Nanobody substitutions against a HigA2-like protein

The target is a HigA2-like helix-turn-helix domain-containing protein from unclassified Elusimicrobiota.

Target sequence: MMFSPEEAQTIRNRRVKSPRPPRIQQDLLEARQLKDRLEKTPGLTKTALAAELGISRFELILRLNLLRLAPEIQAEIAAMPPSVSVRCQISKRALRNIAVISDSARQKIEFNRLLGSEG

Starting nanobody binder, numbered sequentially: QVQLVESVGGLVQPGDSLRLSCAASGPNFDNYLFAWFRQVPGKEREFVSHIGVAGLSGYADSVEGRFTISRDSAKRTVYLQMNTLAPEDTAAYYCAAVLWRFKGLRRPEAYDSWGQGTLVTVSS

Predicted structure:
């Protein structure tokens, strides 16, 4: 495939970027920080925090729901190494769907199926 | 860059247990994902189990409840405990490793390093 000079430069620029933590790892870290904020700030409600962040209360709840993941899943996400590739990464939507499953054994089965899929 | 060597397998009776080990040499043991695959001659390699960096494990349906994968960072070794063995478990077993991959872990193509394989025979 032939690229224009501008497209070729864009591709080269992407190749020199430093490795970054996976997005889902950053999402989990954010969820922990938001929960910590709610627990340690007297009088702070989810409604008030969501307003401060410029998001809906529903979106805040979706972010916090990541903390419902089984501890073993959270540990695996936290241990993920930085990467320069976004190919084959786990999507936030897929992870949020797993997080609302009440049975942690079922969560682990679904998470492992996600790791085994092509994407 | 990791080198993998499986323990000697064995010949066992139905219902027996056997533990395989996979010694990993080289740097970065704690950052590798490991898996076990098995192969019957004339067939493609079949996924058995994988274990993540933090120890989260997954299994093929055919072995769930009977096999357990584990890892020991101090010994730099991955294990496959195989309980309640049946003739259908007869195969060459392979240890595999990849440094960082988040999907496709049930496919042999996901893994960069492989052991030599070790034969497990369950008599019929």

All structures and outcomes here are predicted by computation, not measured.

Q: Does changing binder asparagine 31 to aspartate, tryptophan 100 to arginine and phenylalanine 102 to tryptophan improve binding?

A: Yes, predicted binding improves, and this candidate becomes the incumbent, the design on which further substitutions are made. In CDR1, Asp31 gains contact with target Pro81. In CDR3, Arg100 trades tryptophan's contact with that proline for target Ser83 and a hydrogen bond to the Pro82 backbone. The larger Trp102 ring keeps target Pro22 and Gln89 and adds hydrophobic Met80 and Ile90. No single substitution can take the credit.

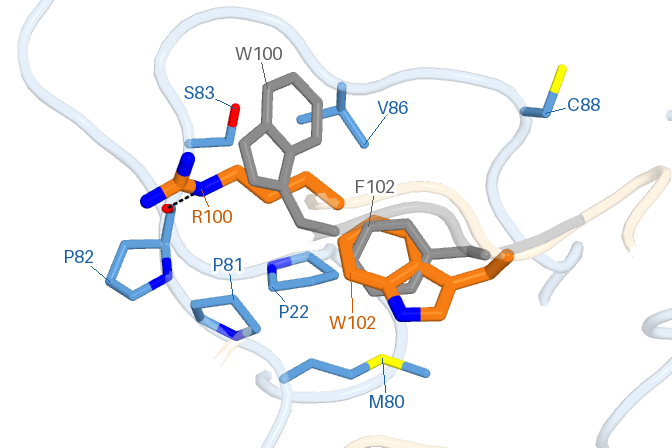
Phenylalanine 102 to tryptophan and tryptophan 100 to arginine near target Met80 to Ser83, with old side chains gray, new ones orange and target residues blue. Only one of the repeated predictions is pictured each time, with dashes for its possible hydrogen bonds; some don't hold up in repeat predictions, and the text doesn't count them.

Q: How does glycine 58 to alanine change affinity?

A: It probably raises it, the prediction says, making this the incumbent. In CDR2, glycine only grazes target Asn112, whereas alanine rests against it, plausibly filling a small gap. Binder His50 also gains target Leu115, and Trp102 forms a backbone hydrogen bond with target Cys88.

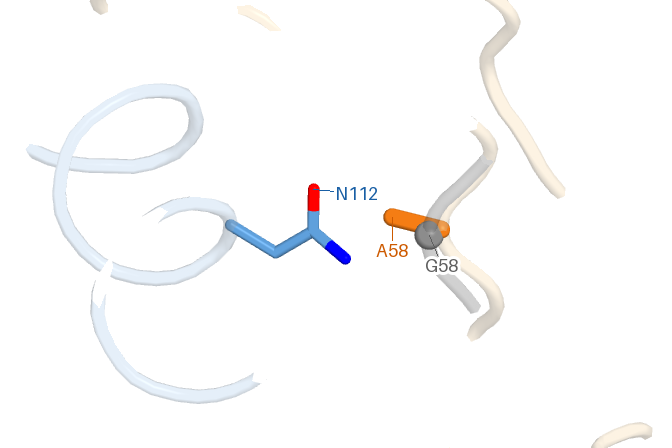
Glycine 58 to alanine beside target Asn112.

Q: Do valine 53 to methionine, glycine 55 to lysine and alanine 58 to threonine affect binding at all?

A: Yes, they greatly weaken predicted binding. Met53 adds target Met80 and Pro81, and Thr58 still meets target Asn112, but Lys55 loses glycine's backbone hydrogen bond to target Glu76. The loop may need glycine's flexibility there.

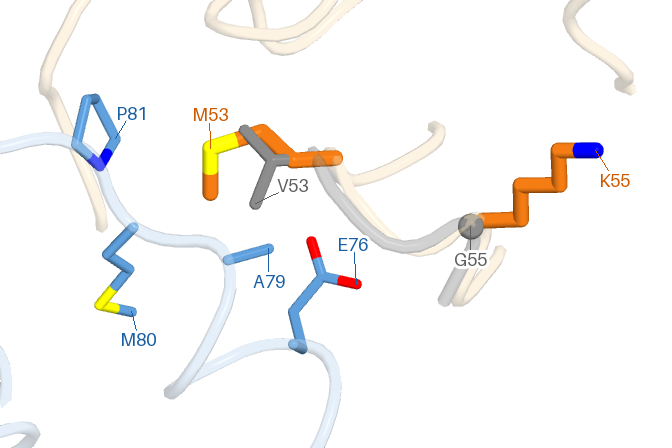
Valine 53 to methionine and glycine 55 to lysine near target Glu76 and Met80.

Q: Is the leucine 105 to alanine candidate worse at binding than the incumbent?

A: Yes, far worse in the prediction. In CDR3, Leu105 lies against target Leu115, and their backbones hydrogen-bond. Alanine loses the bond and nearly all the contact, suggesting that a bulky hydrophobic side chain holds this backbone in place.

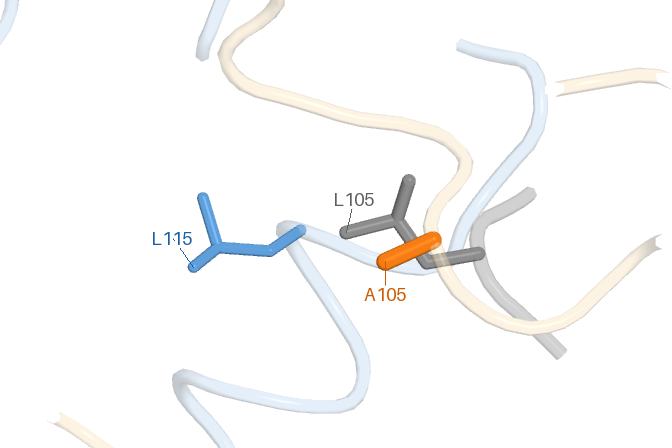
Leucine 105 to alanine beside target Leu115.

Q: With tryptophan 102 to leucine and lysine 103 to leucine, does the binder retain less affinity?

A: Yes, it is predicted to retain far less. Leu102 keeps target Pro22 and Met80 but loses Pro81, Gln89, Ile90 and the backbone bond with Cys88. Leu103 finds target Ile90 and Leu115, which apparently does not compensate.

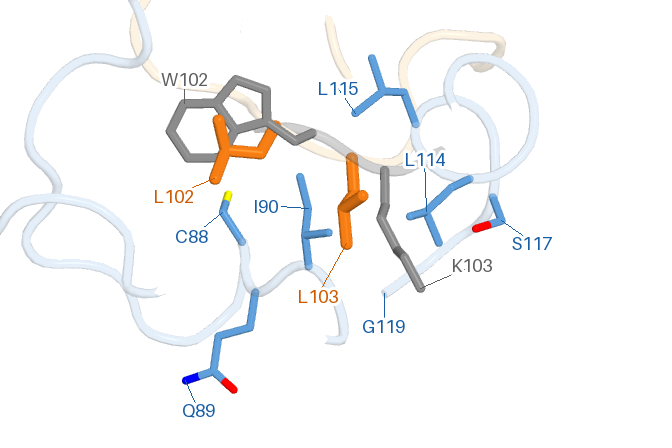
Tryptophan 102 to leucine and lysine 103 to leucine near target Gln89, Ile90 and Leu115.

Q: Would tryptophan 102 to proline and lysine 103 to arginine make the binder hold more firmly?

A: No, the modelled hold is much weaker. Arg103 adds hydrogen bonds to target Gln89, Leu114 and Ser117, but Pro102 touches only target Met80 and Cys88. Proline lacks both the broad ring and a backbone NH, which may outweigh those gains.

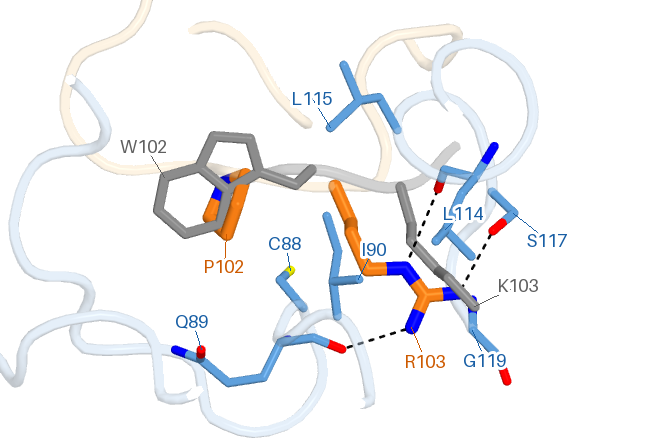
Lysine 103 to arginine and tryptophan 102 to proline near target Cys88, Gln89 and Leu114.

Q: Is arginine 101 to asparagine with lysine 103 to arginine an improvement?

A: Yes, predicted binding improves, and this becomes the incumbent. Arg101 sits near the like charge of target Arg87; neutral Asn101 removes that pairing and hydrogen-bonds to target Gln89. Where Lys103 simply touches target Cys88 and Gly119, Arg103 bonds to the target backbone at Gln89, Leu114, Ser117 and Glu118, and to the Ser117 side chain. Either substitution, or both, may be responsible.

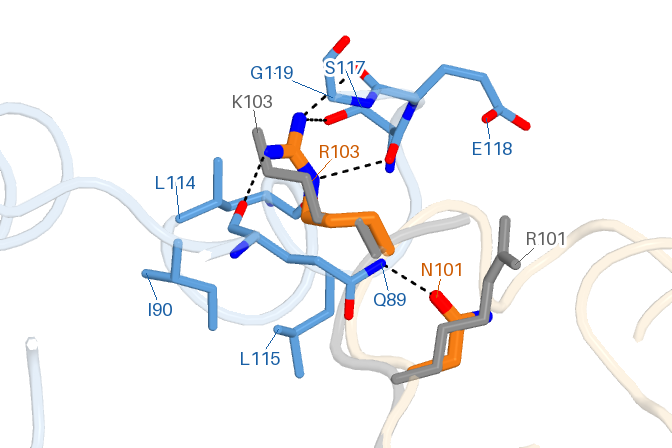
Lysine 103 to arginine and arginine 101 to asparagine near target Gln89, Leu114 and Ser117.

Q: How does arginine 103 to tyrosine change affinity?

A: It is expected to lower it sharply. Tyr103 touches target Cys88 and Ser117 but makes none of arginine's hydrogen bonds, and binder Asn101 and Trp102 lose theirs to target Gln89. Arginine's fan of donors seems to suit the backbone oxygens here and steady its neighbors.

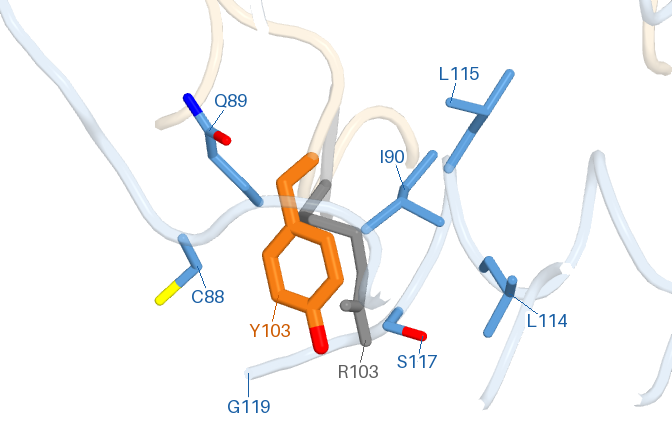
Arginine 103 to tyrosine near target Cys88, Gln89 and Ser117.

Q: Do glycine 52 to arginine and tryptophan 102 to phenylalanine do anything to binding?

A: Yes, computed binding weakens greatly. Gly52 hardly reaches target Glu76, while Arg52 contacts it and bonds to target Asn112. Phe102 keeps tryptophan's hydrophobic partners, but both it and Asn101 lack the earlier bonds to target Gln89, and Val53 loses its bond to target Glu76. The added bulk at 52 may shift the loops.

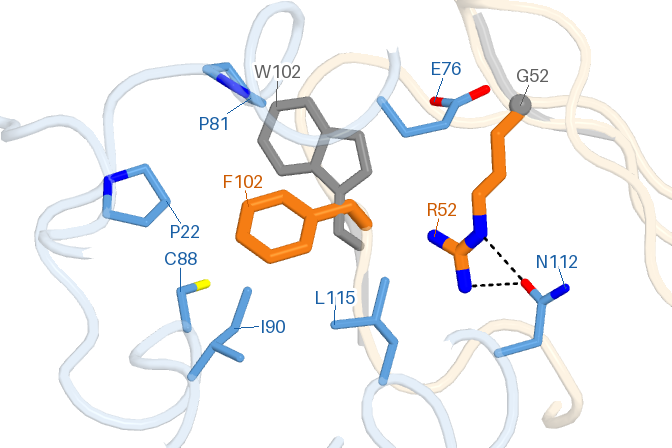
Tryptophan 102 to phenylalanine and glycine 52 to arginine near target Glu76 and Ile90, with the old binder laid onto the new pose.

Q: Is binding worse with aspartate 31 to serine, serine 57 to asparagine and arginine 100 to phenylalanine?

A: Yes, it is predicted to be far worse. Asn57 adds a hydrogen bond to target Lys108, but Ser31 almost lets go of target Pro81. Phe100, whose ring has no donor, touches target Pro82 without arginine's bond to it. Their separate effects are unknown.

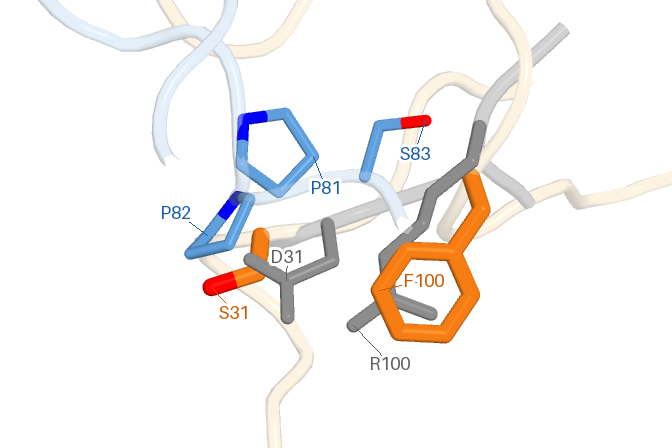
Arginine 100 to phenylalanine and aspartate 31 to serine near target Pro81, Pro82 and Ser83.

Q: Does less affinity remain after alanine 58 to serine, glycine 104 to histidine and arginine 107 to lysine?

A: Yes, much less, as modelled. Ser58 still meets target Asn112, and His104 still bonds to target Leu115 and Ser117. Lys107, however, loses arginine's salt bridge with target Glu118, which His104 now touches. Lysine's shorter reach or crowding by histidine could explain this.

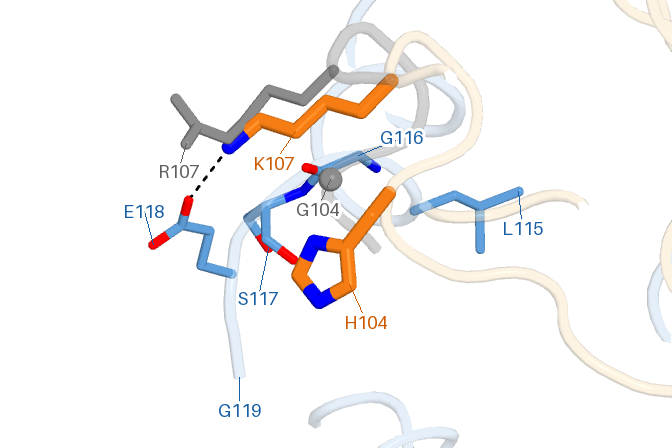
Glycine 104 to histidine and arginine 107 to lysine near target Ser117 and Glu118.

Q: Would leucine 56 to glutamate and leucine 105 to glycine give a firmer hold?

A: No, the predicted hold is far weaker, and the binder cannot be placed reliably. In the incumbent, Leu56 lies against target Glu76, Lys108 and Phe111, and Leu105 against target Leu115. Removing both hydrophobic side chains while setting an acid beside target Glu76 is a plausible cause.

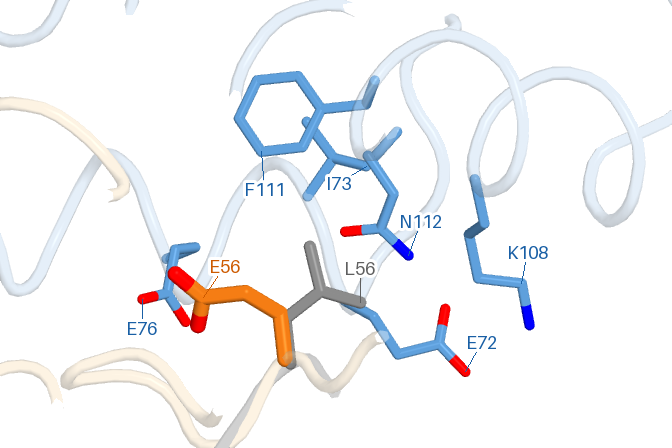
Leucine 56 to glutamate near target Glu76, Lys108 and Phe111, with the candidate laid onto the incumbent's pose.

Q: Do alanine 58 to glycine and glycine 104 to arginine improve binding?

A: No, the prediction is a large regression. Gly58 gives up the helpful methyl against target Asn112. Arg104 keeps the backbone bond with target Leu115 and touches Glu118, but loses the bond with Ser117. Both changes may contribute.

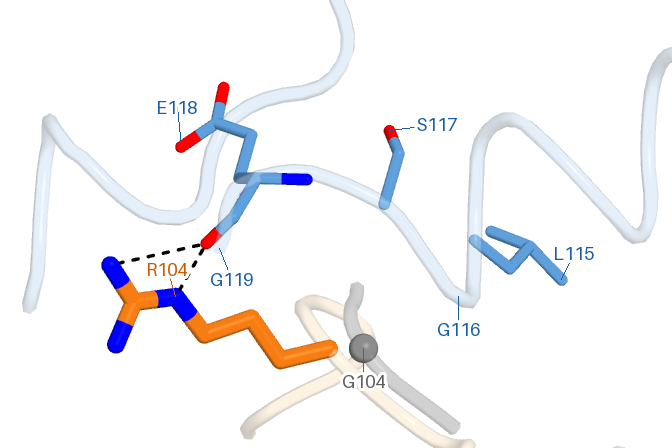
Glycine 104 to arginine near target Leu115, Ser117 and Glu118.

Q: How do asparagine 101 to arginine, tryptophan 102 to tyrosine and arginine 103 to phenylalanine change affinity?

A: They are expected to lower it greatly. Arg101 has no stable partner, Tyr102 exchanges target Ile90 for Leu115, and Phe103 merely brushes target Leu115. The hydrogen bonds from these positions to target Gln89 all disappear, probably loosening CDR3.

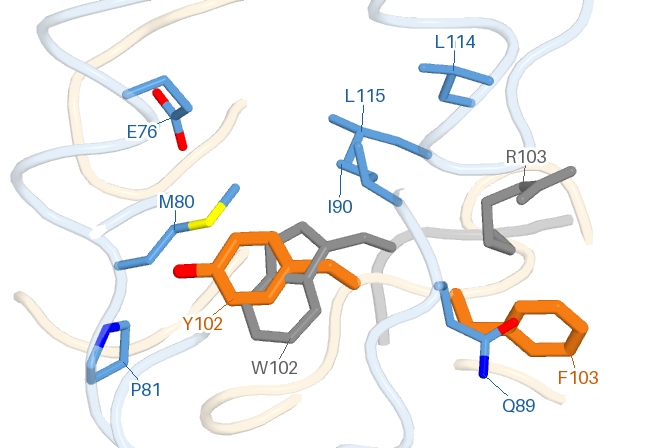
Arginine 103 to phenylalanine and tryptophan 102 to tyrosine near target Gln89, Ile90 and Leu115.

Q: Do alanine 54 to glycine and alanine 58 to isoleucine make any difference?

A: Yes, they weaken predicted binding severely, leaving no trustworthy pose to explain why. In the incumbent, Ala54 rests on target Ala75 and Glu76, and Ala58 on target Asn112. Glycine may loosen the loop, and isoleucine may be too bulky.

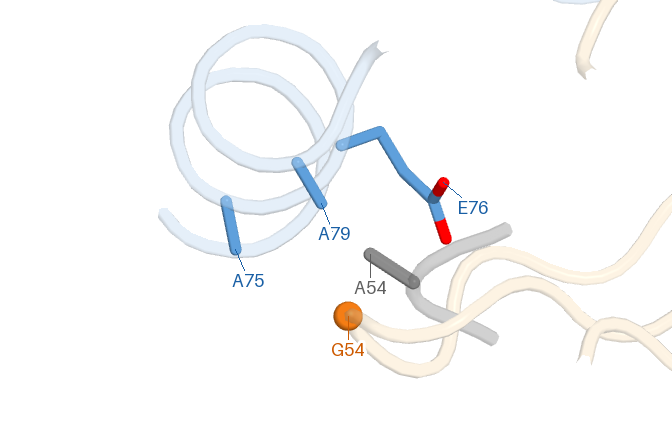
Alanine 54 to glycine near target Ala75, Glu76 and Ala79.

Q: Is the candidate with valine 53 to arginine and leucine 105 to methionine worse than the incumbent?

A: Yes, its computed binding is worse. Both positions keep their contacts, and Arg53 adds target Pro81, so local contacts do not explain the decline. Elsewhere, Asp31 loses that proline, and Asn101 and Trp102 lose their bonds to target Gln89.

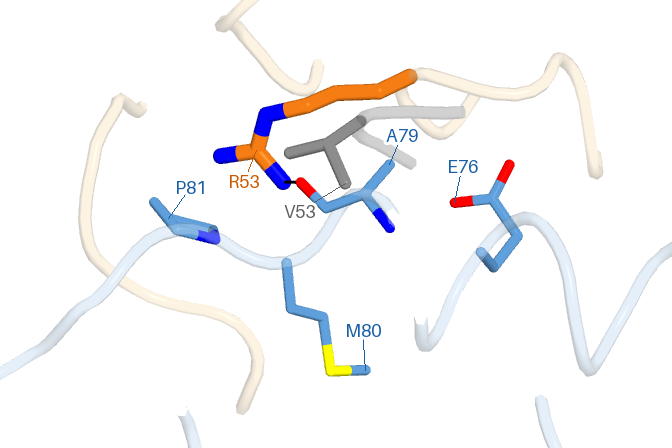
Valine 53 to arginine near target Glu76, Ala79 and Pro81.

The best design overall carries Asp31, Ala58, Arg100, Asn101, Trp102 and Arg103, and is predicted to bind far better than the starting nanobody.

Final sequence: QVQLVESVGGLVQPGDSLRLSCAASGPNFDDYLFAWFRQVPGKEREFVSHIGVAGLSAYADSVEGRFTISRDSAKRTVYLQMNTLAPEDTAAYYCAAVLRNWRGLRRPEAYDSWGQGTLVTVSS

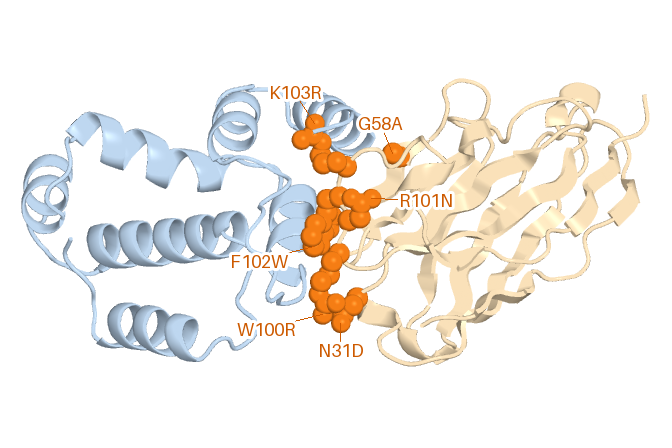
The final complex, with the target pale blue, the binder pale orange and side chains that differ from the start as orange spheres.

Against this target, the predictions favor a CDR2 with small residues at 52, 54 and 55, backbone hydrogen bonds to target Glu76 and Asn112, and leucine at 56 against target Phe111. In CDR3, they favor arginine at 100 by target Pro82, neutral asparagine at 101 by target Gln89, tryptophan at 102 over target Met80, Pro81 and Ile90, glycine at 104, and arginine at 107 for target Glu118. These preferences, like Asp31 in CDR1, rest on combined substitutions.

Single substitutions give the clearest guidance: alanine at 58 against target Asn112, arginine at 103 to bond with the target backbone, and hydrophobic leucine at 105 against target Leu115. The predictions argue against trimming the hydrophobic anchors, placing aromatic rings at 103, enlarging the interface glycines, or gaining new contacts at the cost of the hydrogen bonds to target Glu76 and Gln89.